# Nanobody replacements against an Actinomycetes histidine kinase

The target is a histidine kinase from Actinomycetes, possibly just one domain of it. All structures and binding outcomes here are computed predictions, and none has been measured.

Target sequence: MIDELRRLVHGMMPAALLERGLVAATEDLVDRVPIPTDLDVDAAADRLPPAVESTAYFVVAESLANAVKHARASALAVRLGRVDGLLRIEVRDDGVGGARIGGRGLRGMADRVDALGGQLSVDSPLDQGTRIVADVPCGS

Starting nanobody: QVQLQESGGGLVQAGGSLRLSCAVSGITFSDADMYWYRQAPGKQRELVAIILSGGATIYADSAKGRFTISRDNTKNTVYLQMDNLKPEDTAVYYCNAELDDVQYWGQGTQVTVSS

Predicted complex (target, then binder):
């Protein structure tokens, strides 16, 4: 499962996003996750620059893969919203928390978000789940 | 021998600022990912901020907007600028370096924020 999600991210991301856009591609990711996942997408998260969309897709995919692999979660939530010229990507699980940063794809997320001038945040207190938030400049 | 030496802690009033430093020796600093953690009495250690070898940063929610992690590879030093400090920020702050899947820890520096 985790390897399947990561293969999708690495092998399919550019084509899927180009043809179907960020919202549709995110819906497909959520549909493939074996854990109940709530998806909430702001209507303004449409027609973003391609680099922003590919970064957002990567953040969602890696965060979902981490949740499936590490969290032992019973529920996941994905939020895509647009506030004040930023795209906010949020992925939360209700799992075990205590996430170790190395080897969980956080480097790849941080590097991609940083390249666009964005900011990545992570909260993973023990037994309170993990919350990953990326804020990516996307224009006004 | 790898050494991480934190400094810059102390007592500060709420709303104030402190800048923590961590000088690193014994590893190739420019290749290391650098972390700040903190631990308040009776609480589990928690992440505050990360700066990767390439310069990308990650923050805990509690630090976002108030704390800034930075690094100076010419001085082998990582910094944590802490602004608008609150009593809840009172903790021992630890520097941590990760290189080649090995983690190295400092001894910590106390930050105490009084109301």
């Amino acid at each position: 499962m985790i390897d399947e999600l990561r293969r999708l991210v690495h092998g399919m991301m550019p084509a899927a996003l180009l043809e179907r856009g960020l919202v549709a591609a995110t819906e497909d990711l959520v549909d493939r996750v074996p854990i109940p996942t709530d998806l909430d997408v702001d209507a303004a998260a449409d027609r973003l620059p391609p680099a922003v969309e590919s970064t957002a897709y990567f953040v969602v995919a890696e965060s979902l893969a981490n949740a499936v692999k590490h969290a032992r979660a019973s529920a996941l939530a994905v939020r895509l919203g647009r506030v004040d010229g930023l795209l906010r990507i949020e992925v939360r699980d209700d799992g075990v928390g205590g996430a170790r940063i190395g080897g969980r794809g956080l480097r790849g997320m941080a590097d991609r978000v940083d390249a666009l001038g964005g900011q990545l945040s992570v909260d993973s207190p023990l037994d309170q789940g993990t919350r990953i938030v990326a804020d990516v400049p996307c224009g006004s | 021998q790898v050494q991480l030496q934190e400094s810059g802690g102390g007592l500060v009033q709420a709303g104030g600022s402190l800048r923590l430093s961590c000088a690193v020796s014994g590893i190739t600093f420019s290749d290391a990912d650098m972390y700040w953690y903190r631990q308040a009495p009776g609480k589990q250690r928690e992440l505050v901020a990360i700066i990767l070898s390439g310069g990308a940063t990650i923050y805990a929610d509690s630090a976002k907007g108030r704390f800034t992690i930075s690094r100076d590879n010419t001085k082998n030093t990582v910094y944590l600028q802490m602004d608008n400090l609150k009593p809840e920020d009172t903790a021992v702050y630890y520097c941590n370096a990760e290189l080649d899947d090995v983690q190295y820890w400092g001894q910590g520096t106390q930050v105490t924020v009084s109301s």

Numbering runs sequentially along each chain, with no antibody scheme.

The binder's CDR2 lies across a target helix and strand. Binder L52, A56 and I58 touch the helix, while Y59 pairs its backbone with target L120 and V122. Binder D33, D61 and K64 form salt bridges with target R107, R131 and D135, respectively, and binder L47 and I50 rest against the target's loop residue I101.

Each candidate is made from, and compared with, the best design so far, called the template.

## T57V/Y59L

Problem. In CDR2, T57 hydrogen-bonds through its backbone to target Q119. Y59 touches Q119 and pairs with the target strand. How do two aliphatic replacements fare?

Solution. Predicted binding is essentially unchanged, and the template stays. V57 and L59 keep these contacts, though binder K64 loses a hydrogen bond to target S121. Backbone bonds need no particular side chain, which probably explains the tolerance.

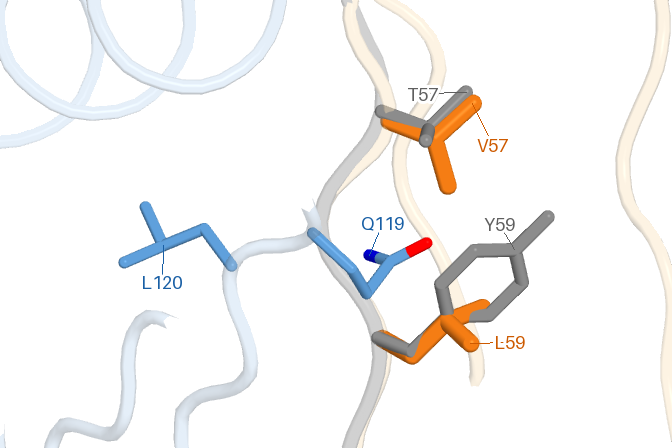
T57V/Y59L near target Q119 and L120, with old side chains gray, new ones orange and target residues blue. Throughout, dashed lines are the polar contacts of just the one model drawn; the text goes by what most predictions agree on, which may be fewer bonds.

## L52F

Problem. L52 in CDR2 touches R107 on the target helix. What does an aromatic ring do here?

Solution. The candidate ranks better and becomes the template. F52 reaches target L106 and A110 as well as R107, and binder S53 gains a hydrogen bond to R107, although T57 loses its bond to Q119. The broad ring likely covers the helix more fully.

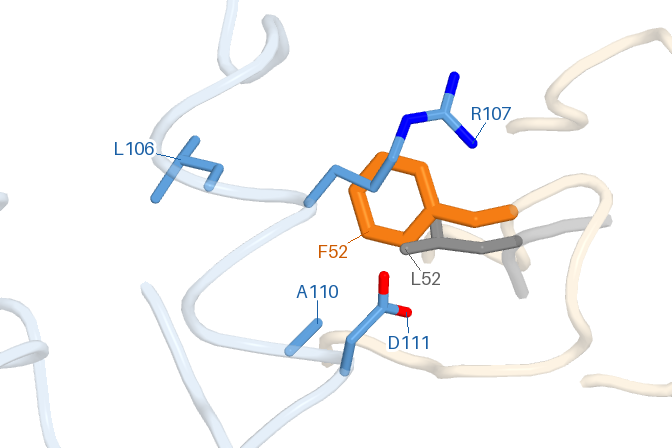
L52F beside target L106, R107, A110 and D111.

## I58W/Y59V

Problem. I58 sits between the target's helix (L106, A110) and strand (L120, S121, V122), beside the strand-pairing Y59. What follows from enlarging one and shrinking the other?

Solution. The candidate ranks far worse and is dropped. The prediction finds no reliable placement for it. Tryptophan may be too large for the groove and pry the strands apart, but neither replacement is tested alone.

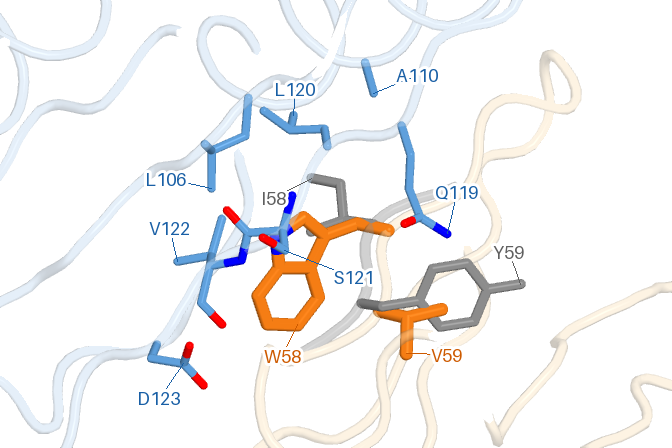
I58W/Y59V overlaid on the template's pose, with target L106, A110 and Q119 through D123.

## Y59D

Problem. Y59 leans on target Q119 and bonds to the backbone of L120 and V122. How does aspartate compare?

Solution. Predicted binding is reduced, so Y59 stays. D59 preserves the backbone bonds, but both it and binder K64 lose touch with Q119, while T57 gains a hydrogen bond there. A short, charged side chain that forms strands poorly may suit this position less than a larger, uncharged one.

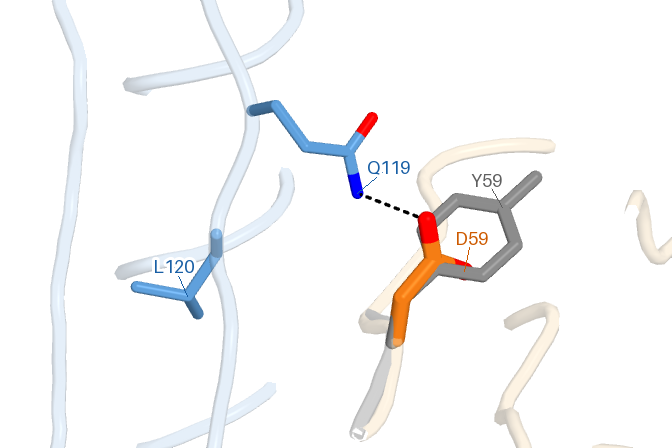
Y59D near target Q119 and L120.

## Y35I/S53T

Problem. Y35 in CDR1 lies against target R100, and S53 in CDR2 hydrogen-bonds to target R107. What happens when both become β-branched?

Solution. The pair comes out ahead in the prediction and is carried forward. T53 keeps the R107 bond, while I35 shows no consistent target contact here. Binder Y37 and N96 lose hydrogen bonds to R100, D61 loses some contact with target D123, and Q44 gains contact with target P125. These shifts do not explain the gain, and this candidate cannot apportion the credit.

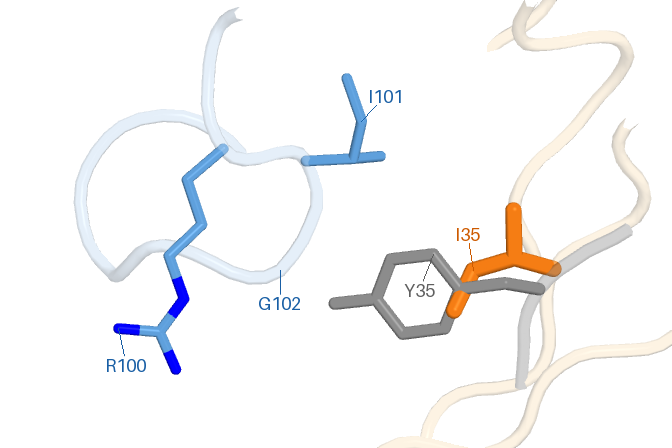
Y35I near target R100, I101 and G102.

## F52M

Problem. F52 spans target L106, R107 and A110. What is the effect of a flexible hydrophobic chain?

Solution. Predicted binding is greatly reduced, and F52 stays. M52 touches R107 and A110 but misses L106. Binder I58 also loses L106, T53 loses its R107 bond and K64 leaves Q119, despite new bonds from T57 to Q119. The rigid ring may help seat the whole of CDR2.

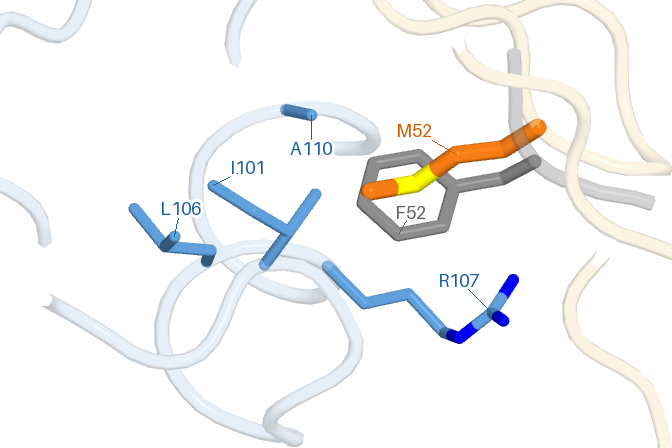
F52M beside target I101, L106, R107 and A110.

## F52G

Problem. The same ring rests on the target helix. Where does a candidate with no side chain here rank?

Solution. It ranks far worse and is discarded, with no dependable bound arrangement predicted. Glycine removes the packing surface and makes the loop more flexible, and either could contribute.

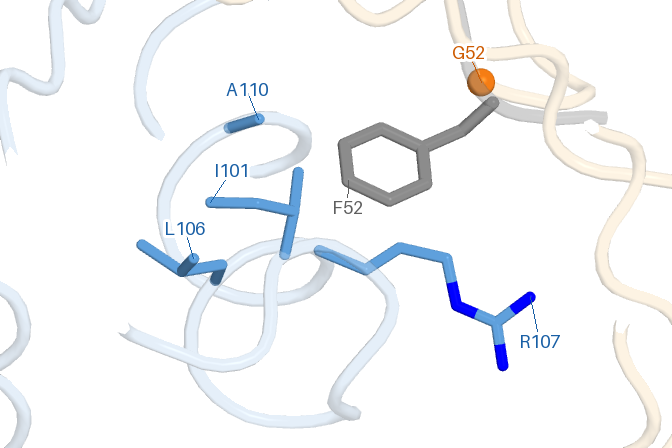
F52G beside target I101, L106, R107 and A110.

## D101F

Problem. Binder D101 in CDR3 forms a salt bridge with target R100. How does trading charge for a ring turn out?

Solution. The candidate falls far behind in the prediction, so D101 stays. F101 finds no lasting target contact. The likely cost is losing a charge pair while leaving a hydrophobic ring without a partner.

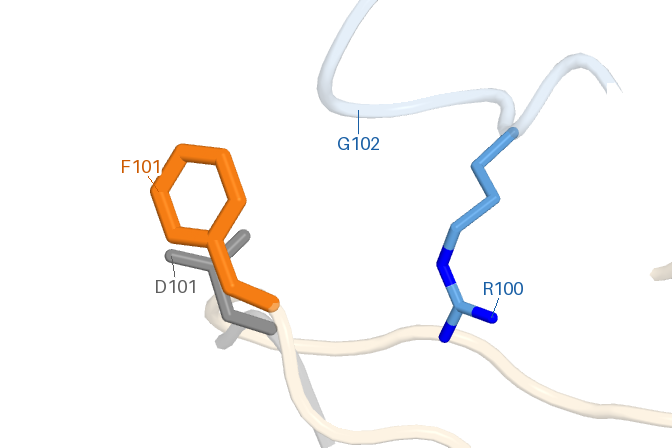
Binder D101F near target R100 and G102.

## A56S

Problem. A56 in CDR2 touches A110 and D114 on the target helix. What does adding a hydroxyl do?

Solution. Predicted binding is improved, and this becomes the template. S56 keeps both contacts and hydrogen-bonds to target D111, while the backbone of binder T57 gains a bond to D114. A small hydrogen-bond donor appears well matched to this acidic stretch.

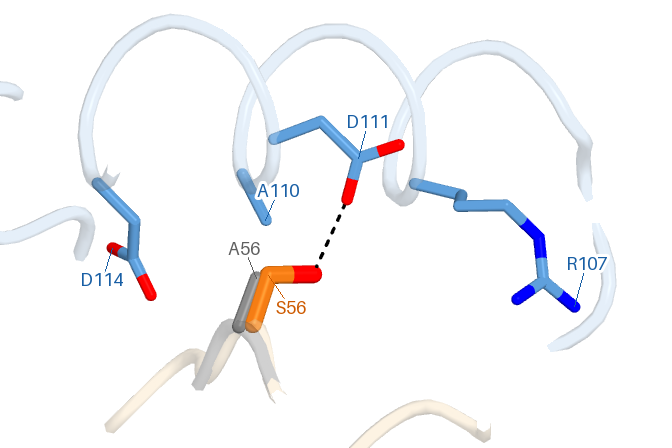
A56S beside target R107, A110, D111 and D114.

## I35Y

Problem. In the current template, binder I35 touches target I101. What does restoring tyrosine do?

Solution. The candidate ranks worse, and I35 stays. Y35 lies against target R100, which gains hydrogen bonds from binder Y37, N96 and Q103, while Q44 loses target P125. More hydrogen bonds thus need not mean better predicted binding. The ring may crowd the target loop, and this reversal suggests that Y35I contributes to the earlier paired gain.

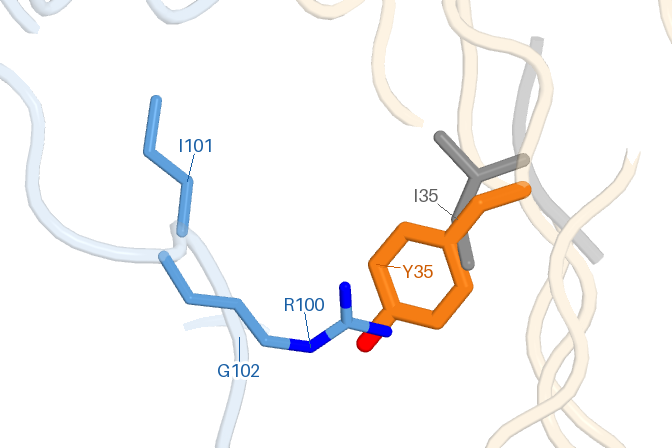
I35Y near target R100, I101 and G102.

## I50M

Problem. I50 in CDR2 rests against target I101. How does a longer, unbranched chain compare?

Solution. The two designs rank about level, and I50 is kept. M50 touches target I101 and G102, but binder I35 loses its contact with I101. The gain and loss may simply offset each other.

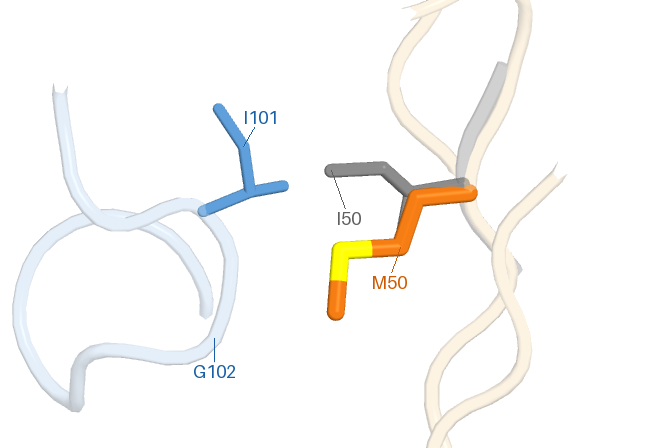
I50M near target I101 and G102.

## I35Y/V102I

Problem. Binder I35 touches target I101, whereas binder V102 in CDR3 has no regular partner on the target. What comes of enlarging both?

Solution. Predicted binding is reduced, and neither replacement is kept. Y35 now meets target G102, and I102 still lacks a consistent contact. Since I35Y alone also ranks worse, the tyrosine is the likelier cause.

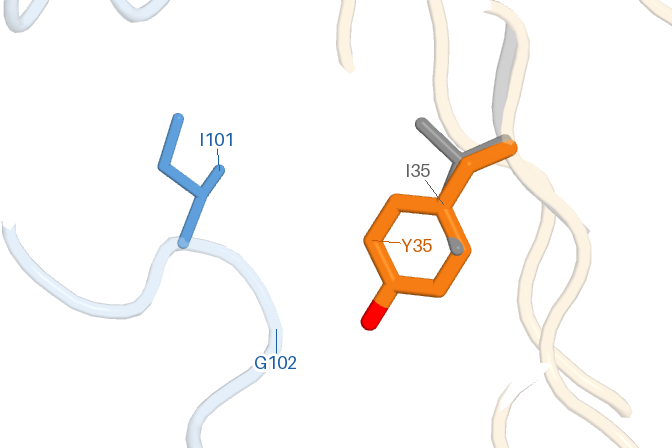
I35Y near target I101 and G102.

## Y59D

Problem. Y59 still touches target Q119 and pairs with L120 and V122. How does aspartate fare now that the template carries I35, T53 and S56?

Solution. It again ranks worse and is set aside. D59 keeps these contacts and adds a hydrogen bond to target S121. However, binder T57 trades its backbone bond to D114 for a bond to Q119, and K64 leaves Q119. Because D59 itself touches Q119 this time, a disturbance of its neighbors better fits both results.

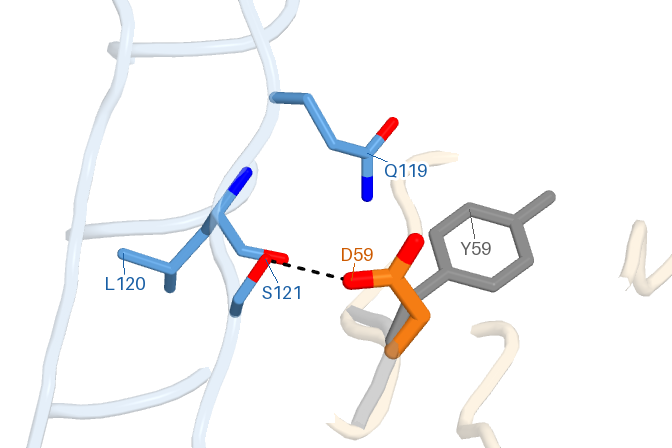
Y59D near target Q119, L120 and S121.

## I35P

Problem. Binder I35 contacts target I101. What does proline do in its place?

Solution. The prediction shows no clear difference, so the template stands. P35 has no persistent target contact, which suggests that touching I101 from here matters less than avoiding tyrosine's bulk.

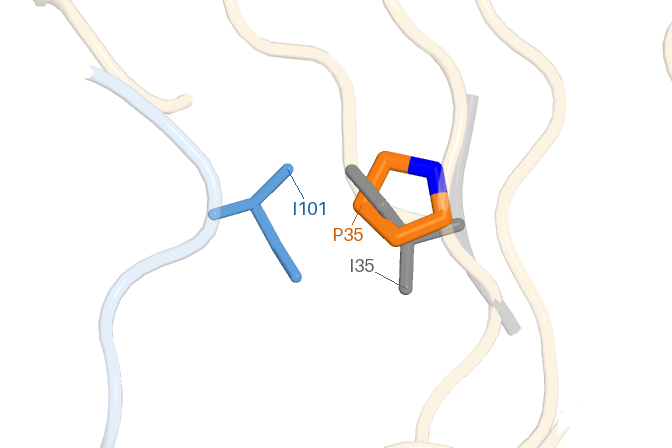
I35P near target I101.

## T53D

Problem. Binder T53 hydrogen-bonds to target R107. What is the effect of a negative charge here?

Solution. Predicted binding is about the same, and T53 remains. D53 forms a salt bridge with R107. That arginine already pairs with binder D33, so a second acid may barely repay the cost of shedding its water.

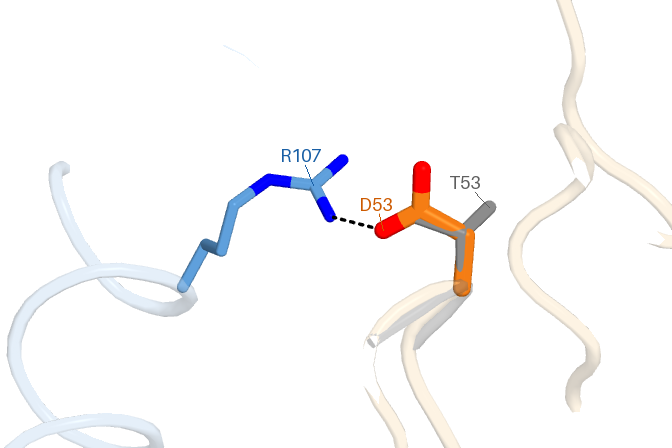
T53D beside target R107.

## T57D

Problem. The backbone of binder T57 hydrogen-bonds to target D114. How does aspartate fare at this position?

Solution. It comes out behind in the prediction and is not kept. D57 loses the bond and only grazes target A110 and L120. Repulsion from D114 is plausible, and fits the earlier tolerance of uncharged valine in T57V/Y59L.

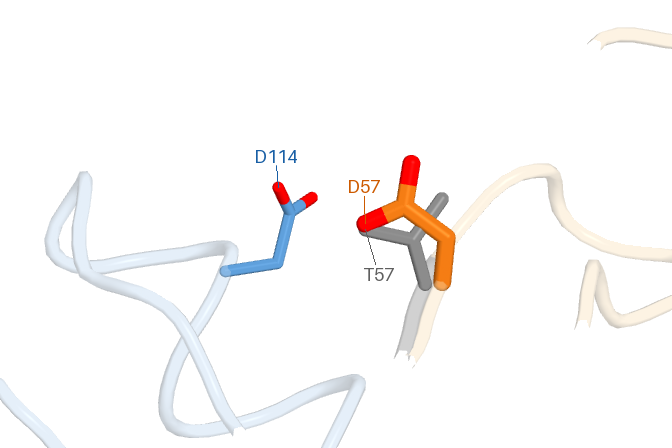
T57D near target D114.

## F52L

Problem. F52 covers target L106, R107 and A110. What happens when the original leucine returns amid the later replacements?

Solution. The candidate ranks worse, so F52 stays. L52 reaches only R107. Binder T53 loses its bond to R107, S56 its packing against D111, and T57 its bond to D114. The ring again seems to support its neighbors' contacts.

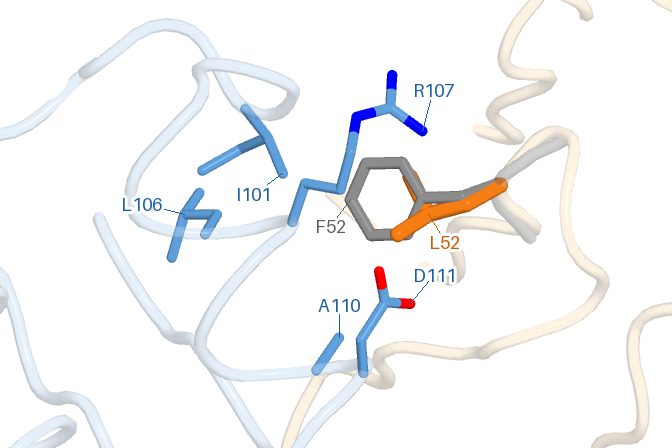
F52L beside target I101, L106, R107, A110 and D111.

## The final design

The best design carries Y35I/L52F/S53T/A56S. It ranks far better than the start, and its interface is predicted with confidence.

Final sequence: QVQLQESGGGLVQAGGSLRLSCAVSGITFSDADMIWYRQAPGKQRELVAIIFTGGSTIYADSAKGRFTISRDNTKNTVYLQMDNLKPEDTAVYYCNAELDDVQYWGQGTQVTVSS

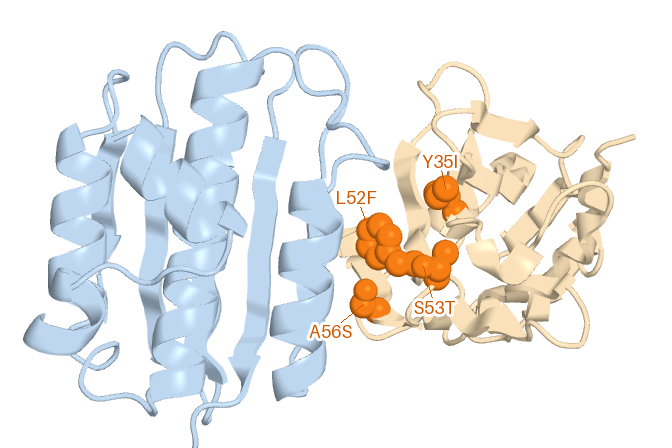
The final complex, with the target pale blue, the binder pale orange and side chains that differ from the start as orange spheres.

## What this target wants

The predictions favor a CDR2 that grips the helix while pairing with the neighboring strand. At binder position 52, phenylalanine over target L106, R107 and A110 outranks leucine, methionine and glycine. At 56, a small hydroxyl suits target D111. Isoleucine at 58 fills the space between helix and strand, where tryptophan is suspect but not tested alone. Positions 57 and 59 bond mainly through the backbone, and together tolerate valine and leucine.

Around this core, the predictions favor isoleucine or proline at 35, isoleucine or methionine at 50, and threonine or aspartate at 53. They also favor keeping binder D101, although its salt bridge is not among the final modelled contacts. Salt bridges from binder D33, D61 and K64 persist but are not tested.

The replacements to avoid, as predicted, are aspartate at 57 or 59, tyrosine at 35, phenylalanine at 101 and giving up the ring at 52.